Mutations in a minibinder against UPF0251 protein SAMN02745165_02399

The target is the bacterial UPF0251 protein SAMN02745165_02399: MSPRPKKLRNCCPSRQPEDLVFKPAGTPMSKLEILSLAVDELEAISLCDGEGLTQQEAGEKMGISRGTVQRLVTNGRRKIVEAILQGKALEIHIPETDADEEPGC

The starting design is a 70-residue minibinder: SLRRRVEHRSFEAVDKEGNDIYLLAIIFFEEDDNGRRRLLRLMVFLIRRDAKTGEITMYPIMFYRPDEQQ

Co-folded model of the target and the binder:
């Protein structure tokens, strides 16, 4: 198990309170339901689905249990599927870090 | 009589540095005679275009099959 390049989870090039909101093109936000996707849910999905890690391996990289990874993946997949199939906005809240000395945000 | 169909959808966002960011979803499904749909596979990619250089990067985010673990 080697360190992987982490780009999306810790892309805090800005430390402002920030949300990344994905929405269908051409529909104003005022007409959209919004699903909130946690950064941990996105990271767990990316490690397991995108990088092909086992849930145990993803848990080791994230510092959480395999069972917690399974919950994050299950919940996160459900939200992404719902947003895509029903045309909802998907909002990702990047947790604020009070200092920016963390290398992985 | 089941028919296999493919659709795509894109979702857009802009990050705080002004880079263009998209989710591209490719949706594979079956459709029956009554118009009911069953999801077979969902593929989701993140596409980022750097605002300064124009460089485009693509990341696989989710490859999902609801009735199978592969």
């Amino acid at each position: 198990m080697s360190p992987r390049p982490k780009k999306l989870r810790n892309c805090c090039p800005s430390r402002q309170p920030e949300d990344l909101v994905f929405k269908p093109a051409g529909t104003p936000m005022s007409k959209l339901e919004i699903l909130s996707l946690a950064v941990d849910e996105l990271e767990a999905i990316s490690l397991c689905d995108g990088e092909g890690l086992t849930q145990q391996e993803a848990g080791e990289k994230m510092g959480i249990s395999r069972g917690t990874v399974q919950r994050l993946v299950t919940n996160g997949r459900r939200k992404i599927v719902e947003a895509i199939l029903q045309g909802k906005a998907l909002e990702i809240h990047i947790p604020e870090t009070d200092a920016d000395e963390e290398p992985g945000c | 009589s089941l028919r296999r169909r493919v659709e795509h959808r894109s979702f857009e966002a802009v990050d705080k540095e002004g880079n263009d960011i998209y989710l591209l979803a490719i949706i594979f499904f079956e459709e029956d005679d009554n118009g009911r749909r069953r999801l077979l596979r969902l593929m989701v990619f993140l596409i980022r275009r750097d605002a300064k250089t124009g460089e485009i990067t693509m990341y696989p985010i989710m490859f999902y099959r609801p009735d199978e673990q592969q």

The site has two adjoining parts. Along the target strand carrying F22, K23 and P24, the binder's first strand pairs backbone to backbone. On the target helices, I45, R77, I80, V81, A83, I84 and L85 offer a mostly nonpolar surface to the binder's four strands.

All structures and binding outcomes here are computed predictions, and none is an experimental measurement. Each mutant is made from, and compared with, the working design, meaning the best design so far.

1. Q: What does F11H/M62L do to the starting design? A: Predicted affinity decreases. Binder F11, on the first strand, rests against target F22, K23, P24, A83 and I84, while binder M62, on the fourth, meets target I45, R77 and I80. The mutant has no reliable modelled position. A more polar ring or a shorter, branched side chain could each fit less well, but their effects cannot be separated.

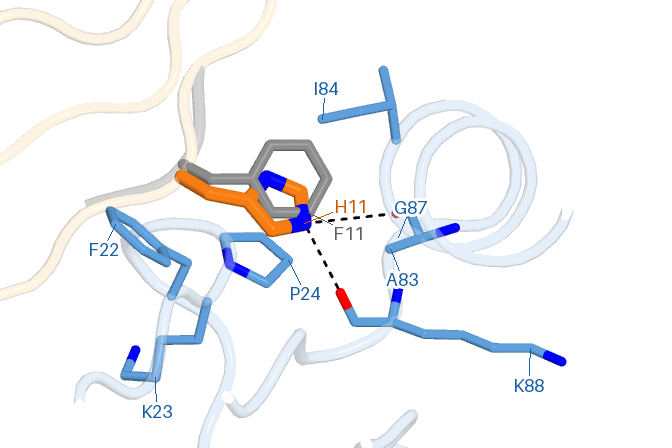
Binder F11H beside target F22, K23, P24 and I84, with the old side chain gray, the new one orange and target residues blue. The close-ups each come from a single predicted structure, whose polar contacts are dashed; a bond that most other predictions lack is treated as absent in the text.

2. Q: How does F11W/L23G fare? A: The modelled interaction gets much weaker. Binder F11 and second-strand L23 both lie against target F22. Tryptophan enlarges one side chain while glycine removes the other and may loosen its strand. Disturbed packing around target F22 is plausible, though the mutant cannot be placed well enough to tell.

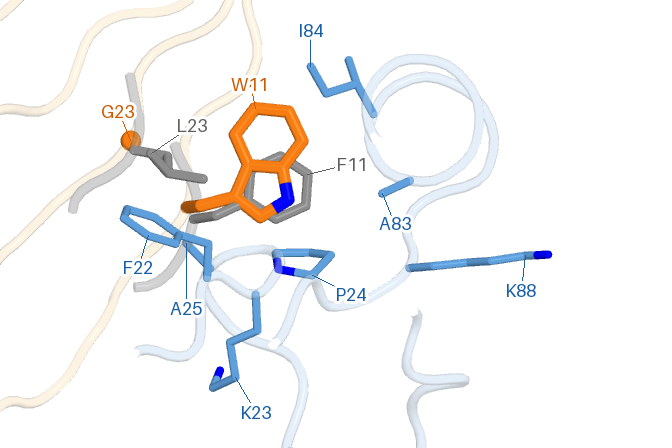
Binder F11W/L23G with target F22, K23, P24 and I84.

3. Q: What follows from F11Y alone? A: Predicted affinity is far lower. Tyrosine adds only a hydroxyl to the binder ring that sits between the target's strand and helix, yet no dependable bound arrangement remains. The likely inference is that this largely nonpolar spot accommodates the hydroxyl poorly.

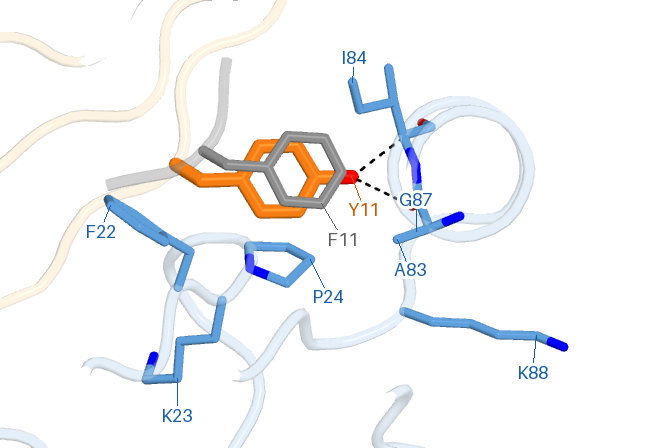
Binder F11Y among target F22, P24, A83 and I84.

4. Q: What is the effect of E12W? A: It is expected to reduce affinity sharply. Binder E12, on the first strand, holds target K23 through both a backbone hydrogen bond and a salt bridge, and also touches target A25. The mutant's contacts are uncertain, but tryptophan cannot form a salt bridge, and its bulk may disturb the strand pairing.

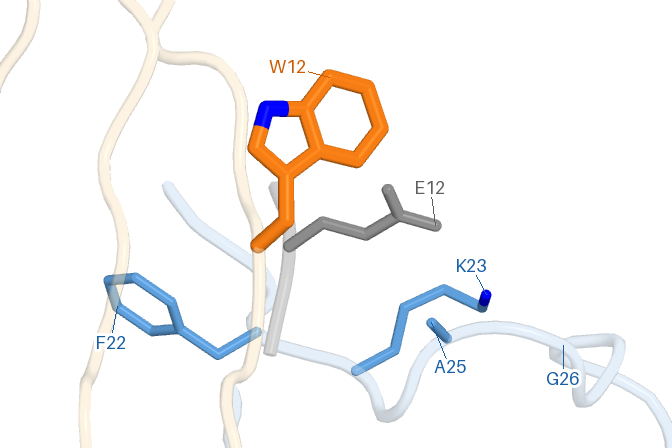
Binder E12W next to target K23 and A25.

5. Q: How does D15M/M62H compare with the working design? A: The pair is computed to be highly unfavorable. Binder D15, on the first strand, only grazes target L20, whereas binder M62 nestles against target I45, R77 and I80. A polar histidine ring may suit that patch badly. With two mutations and no trustworthy complex, however, the cause stays open.

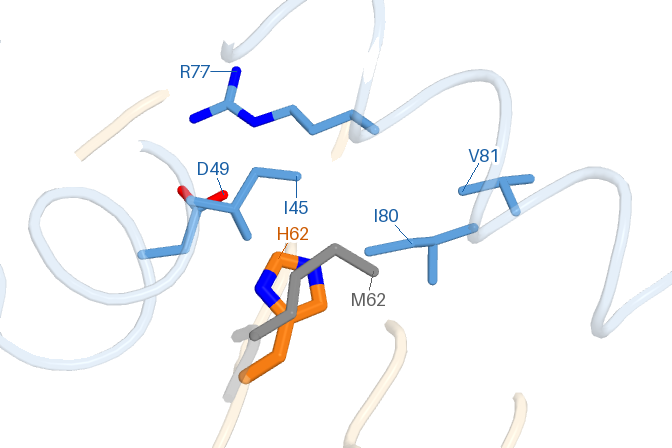
Binder M62H facing target I45, R77 and I80.

6. Q: What happens with Y59R/F63D? A: Predicted affinity increases, and this mutant becomes the working design. Both positions are on the binder's fourth strand. Position 59 has no lasting target contact before or after, and position 63 only brushes target D49 in either form. Two aromatic side chains have become charged ones, but the contacts do not explain the gain.

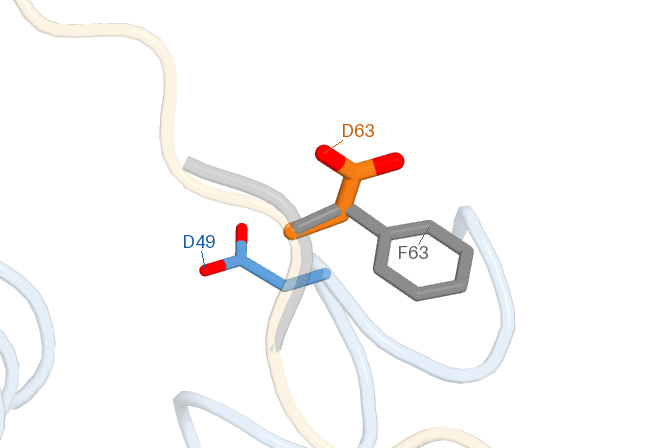
Binder F63D near target D49.

7. Q: What does D63I/Y64M do? A: The modelled interaction becomes far weaker. Binder D63 has only a marginal contact with target D49, but its neighbor Y64 lies against target R77 and V81. Losing that broad ring may matter, as may restoring a nonpolar residue at 63. The mutant's placement is too uncertain to decide.

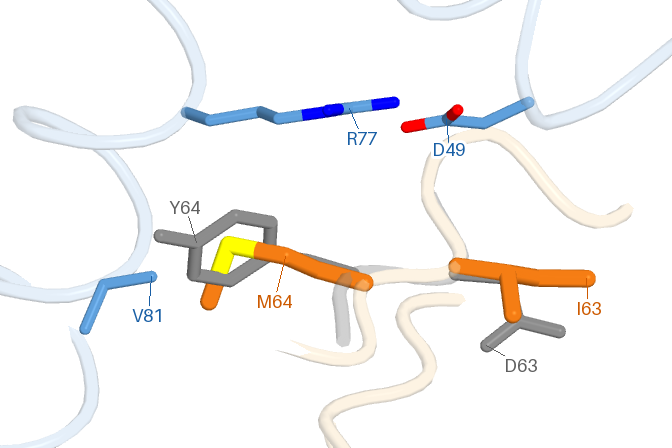
Binder D63I/Y64M with target D49, R77 and V81.

8. Q: How does S10V affect the design? A: Predicted affinity is much higher, and the mutation is carried forward. Binder S10, on the first strand, only skims target K23, P24 and A25, whereas V10 forms a backbone-to-backbone hydrogen bond with target A25. Valine favors an extended backbone, so it probably helps by holding the strand in shape for longer pairing with the target.

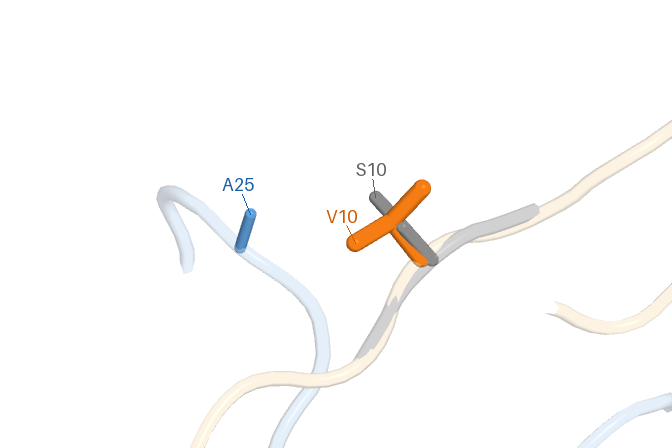
Binder S10V beside target A25.

9. Q: What comes of E12I/L42Y? A: Predicted affinity decreases steeply. Isoleucine cannot replace the salt bridge from binder E12 to target K23. On the binder's third strand, tyrosine puts a larger, partly polar group where L42 meets target V81 and I84. Either mutation could be responsible, and no convincing complex emerges to distinguish them.

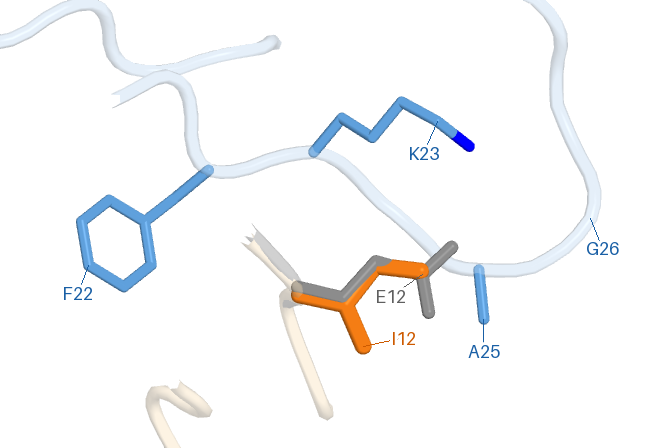
Binder E12I alongside target K23 and A25.

10. Q: What is the result of Y64E? A: It is computed to be strongly unfavorable. Binder Y64 covers target R77 and V81, but glutamate scarcely reaches R77 and loses V81. Although an acid beside an arginine might seem attractive, this position appears to depend on broad packing for which an opposite charge is no substitute.

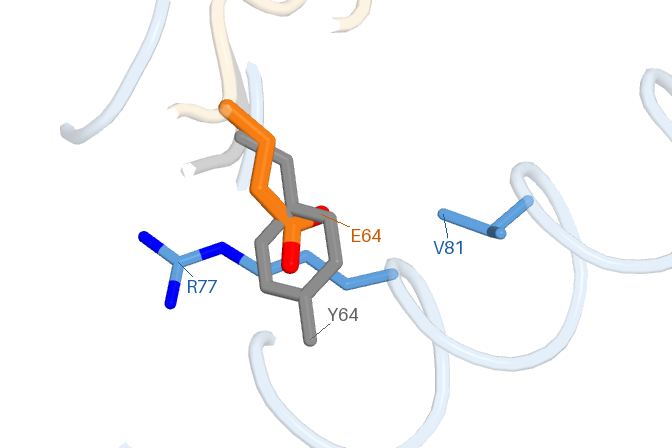
Binder Y64E with target R77 and V81.

11. Q: How does I21L/D63N fare? A: The modelled interaction gets stronger, and both mutations enter the working design. On the binder's second strand, I21 touches target F22, while L21 reaches target L20 as well. Binder position 63, by now making a backbone hydrogen bond to target D49, keeps it, although binder R9 loses its hydrogen bonds to the backbone of target I84 and L85. The gain could reflect wider packing, removal of a negative charge near target D49, or both.

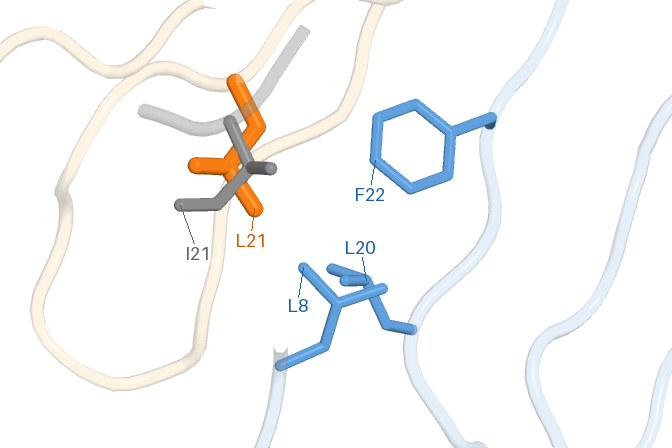
Binder I21L near target L8, L20 and F22.

12. Q: What does F11L/E12P do? A: It is expected to reduce affinity greatly. Leucine at binder position 11 keeps target F22, K23 and I84 but loses P24 and A83. Proline at 12 has neither a charge nor a backbone NH, and both the salt bridge and the hydrogen bond to target K23 disappear. Binder V10 also loses its bond to target A25, suggesting that the strand pairing comes apart.

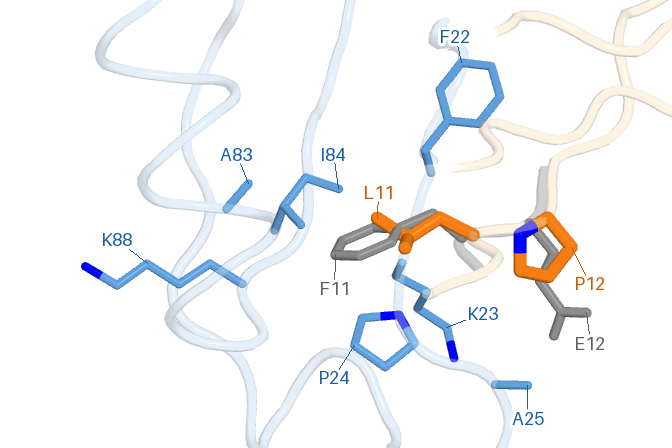
Binder F11L/E12P against target F22, K23, P24, A25 and I84.

13. Q: How does F11W/V14Y compare? A: Predicted affinity is lower. Binder W11 keeps most of phenylalanine's contacts, exchanges target A83 for G87, and hydrogen-bonds to the backbone of target K88. Binder R9 regains its bonds to target I84 and L85, while binder position 14 only grazes target L20 either way. The contacts do not account for the decline, and added hydrogen bonds evidently guarantee no gain.

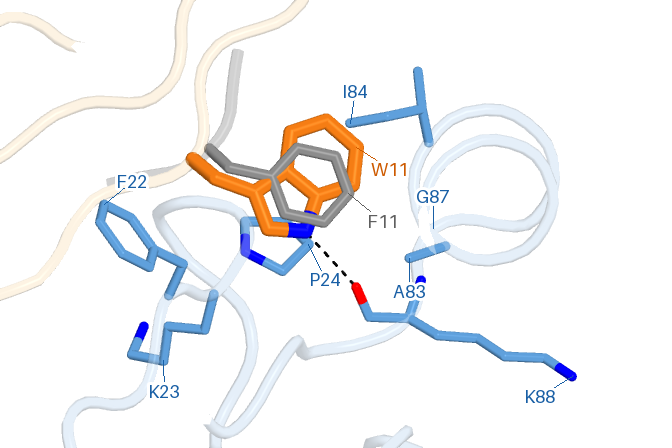
Binder F11W among target F22, A83, I84, G87 and K88.

14. Q: What is the effect of M62F? A: The modelled interaction gets much weaker. Phenylalanine still touches target R77 and I80 but loses methionine's contact with I45. The backbone hydrogen bond from binder N63 to target D49 also goes, even as binder R9 regains its bonds to target I84 and L85. A rigid ring probably cannot follow methionine's flexible path between these side chains.

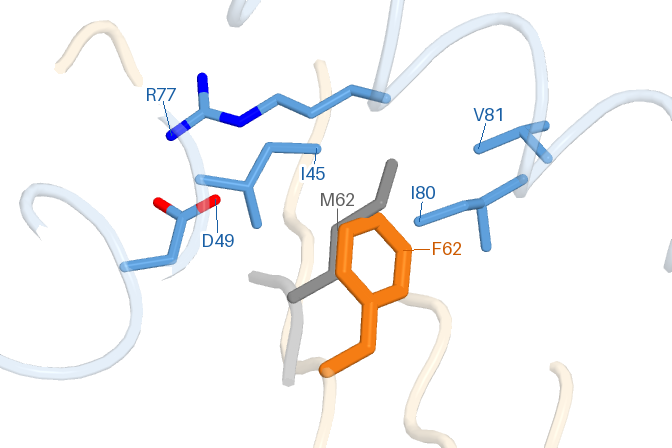
Binder M62F facing target I45, D49, R77 and I80.

15. Q: What happens with A13I? A: Predicted affinity decreases. Binder A13, on the first strand, fits against target L20 and F22, and isoleucine retains only F22. Binder V14 gains packing and a backbone hydrogen bond with target V21, and binder E12 gains packing on target K23. However, binder L21 loses target L20, and binder R59 loses a hydrogen bond it has acquired with target S46. The larger side chain seems to shift how the binder sits.

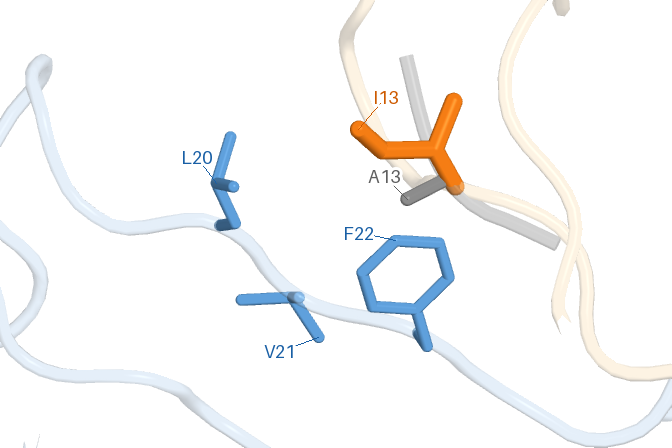
Binder A13I beside target L20, V21 and F22.

16. Q: What follows from M62H/Y64Q? A: The pair is computed to be very unfavorable. Binder M62 and Y64 together cover target I45, R77, I80 and V81, and both are replaced by more polar residues. The mutant cannot be positioned with confidence, but lost packing on the helices would agree with the other results at these positions.

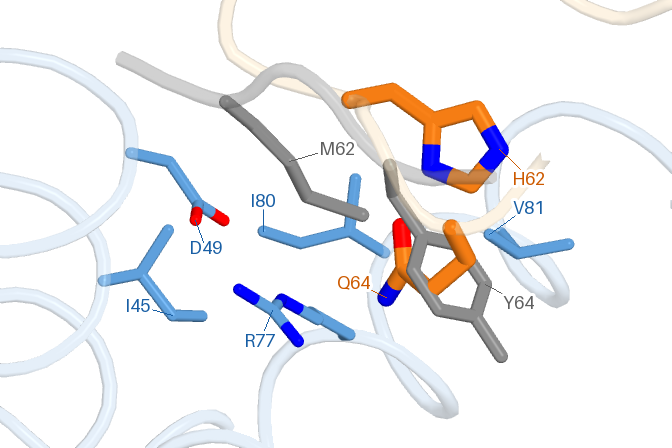
Binder M62H/Y64Q with target I45, R77, I80 and V81.

17. Q: How does R9L/L21Y affect the design? A: It is expected to reduce affinity. On the binder's first strand, L9 settles against target I84, which R9 only brushes. Binder Y21 meets target L20 and F22, just as leucine does. Tyrosine may fit less comfortably there, but the contacts give no clear explanation, and neither mutation is tested alone.

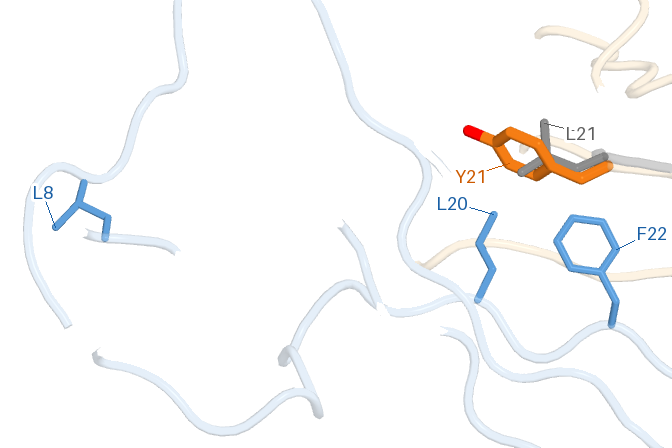
Binder L21Y near target L8, L20 and F22.

18. Q: What does M62L do alone? A: Predicted affinity is lower. Leucine keeps target I45 and I80 but loses R77, and binder L39, on the third strand, loses target V81. The return of binder R9's hydrogen bonds to target I84 and L85 does not compensate. Leucine has suitable nonpolar chemistry but apparently lacks methionine's reach.

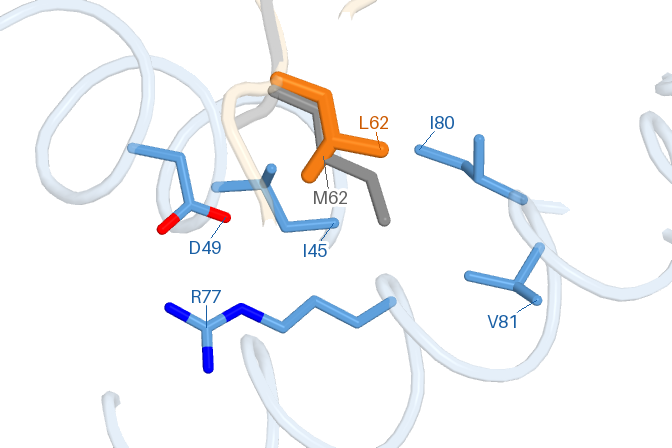
Binder M62L facing target I45, R77, I80 and V81.

The best design overall is mutant 11, which carries S10V/I21L/Y59R/F63N relative to the start. Its predicted affinity is far higher than the starting design's, and its interface is modelled with confidence.

Its sequence is: SLRRRVEHRVFEAVDKEGNDLYLLAIIFFEEDDNGRRRLLRLMVFLIRRDAKTGEITMRPIMNYRPDEQQ

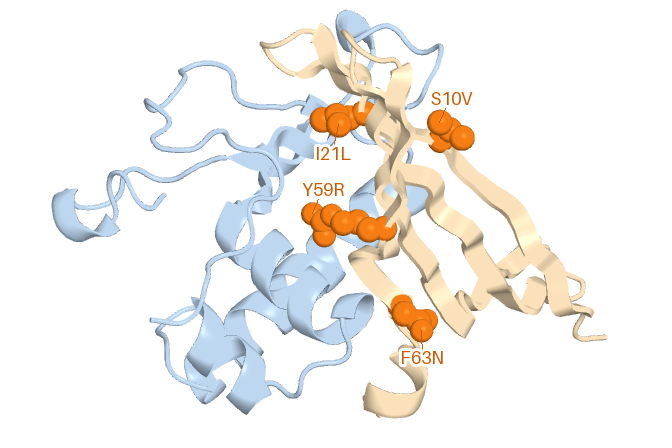
The whole final complex, with the target pale blue, the binder pale orange and the side chains that differ from the start as orange spheres.

The predictions favor a binder whose first strand pairs with the target backbone at K23 and A25. They prefer valine to serine at binder position 10, a plain phenylalanine ring at 11, glutamate at 12 for the salt bridge to target K23, and a small alanine at 13. Binder leucines 21, 23 and 46 complete the nonpolar surroundings of target F22.

Against the helices, the predictions favor a long, flexible methionine at binder position 62, spanning target I45, R77 and I80, and tyrosine at 64 across target R77 and V81. Binder A25, I27, L39 and L42 add nonpolar cover over target V81, I84 and L85. Nearby, binder R59, P60 and N63 meet target S46, G50 and D49, respectively. Binder L21, R59 and N63 each arrive in a paired mutation, so their individual value is unknown.

The predictions disfavor a hydroxyl on the ring at binder position 11, tryptophan at 12, extra bulk at 13, a ring or branch at 62, and an acid at 64. Paired mutants also caution against other replacements at 11 and 12, including proline within the pairing strand. Across the site, snug fit and intact strand pairing appear to count for more than simply adding contacts.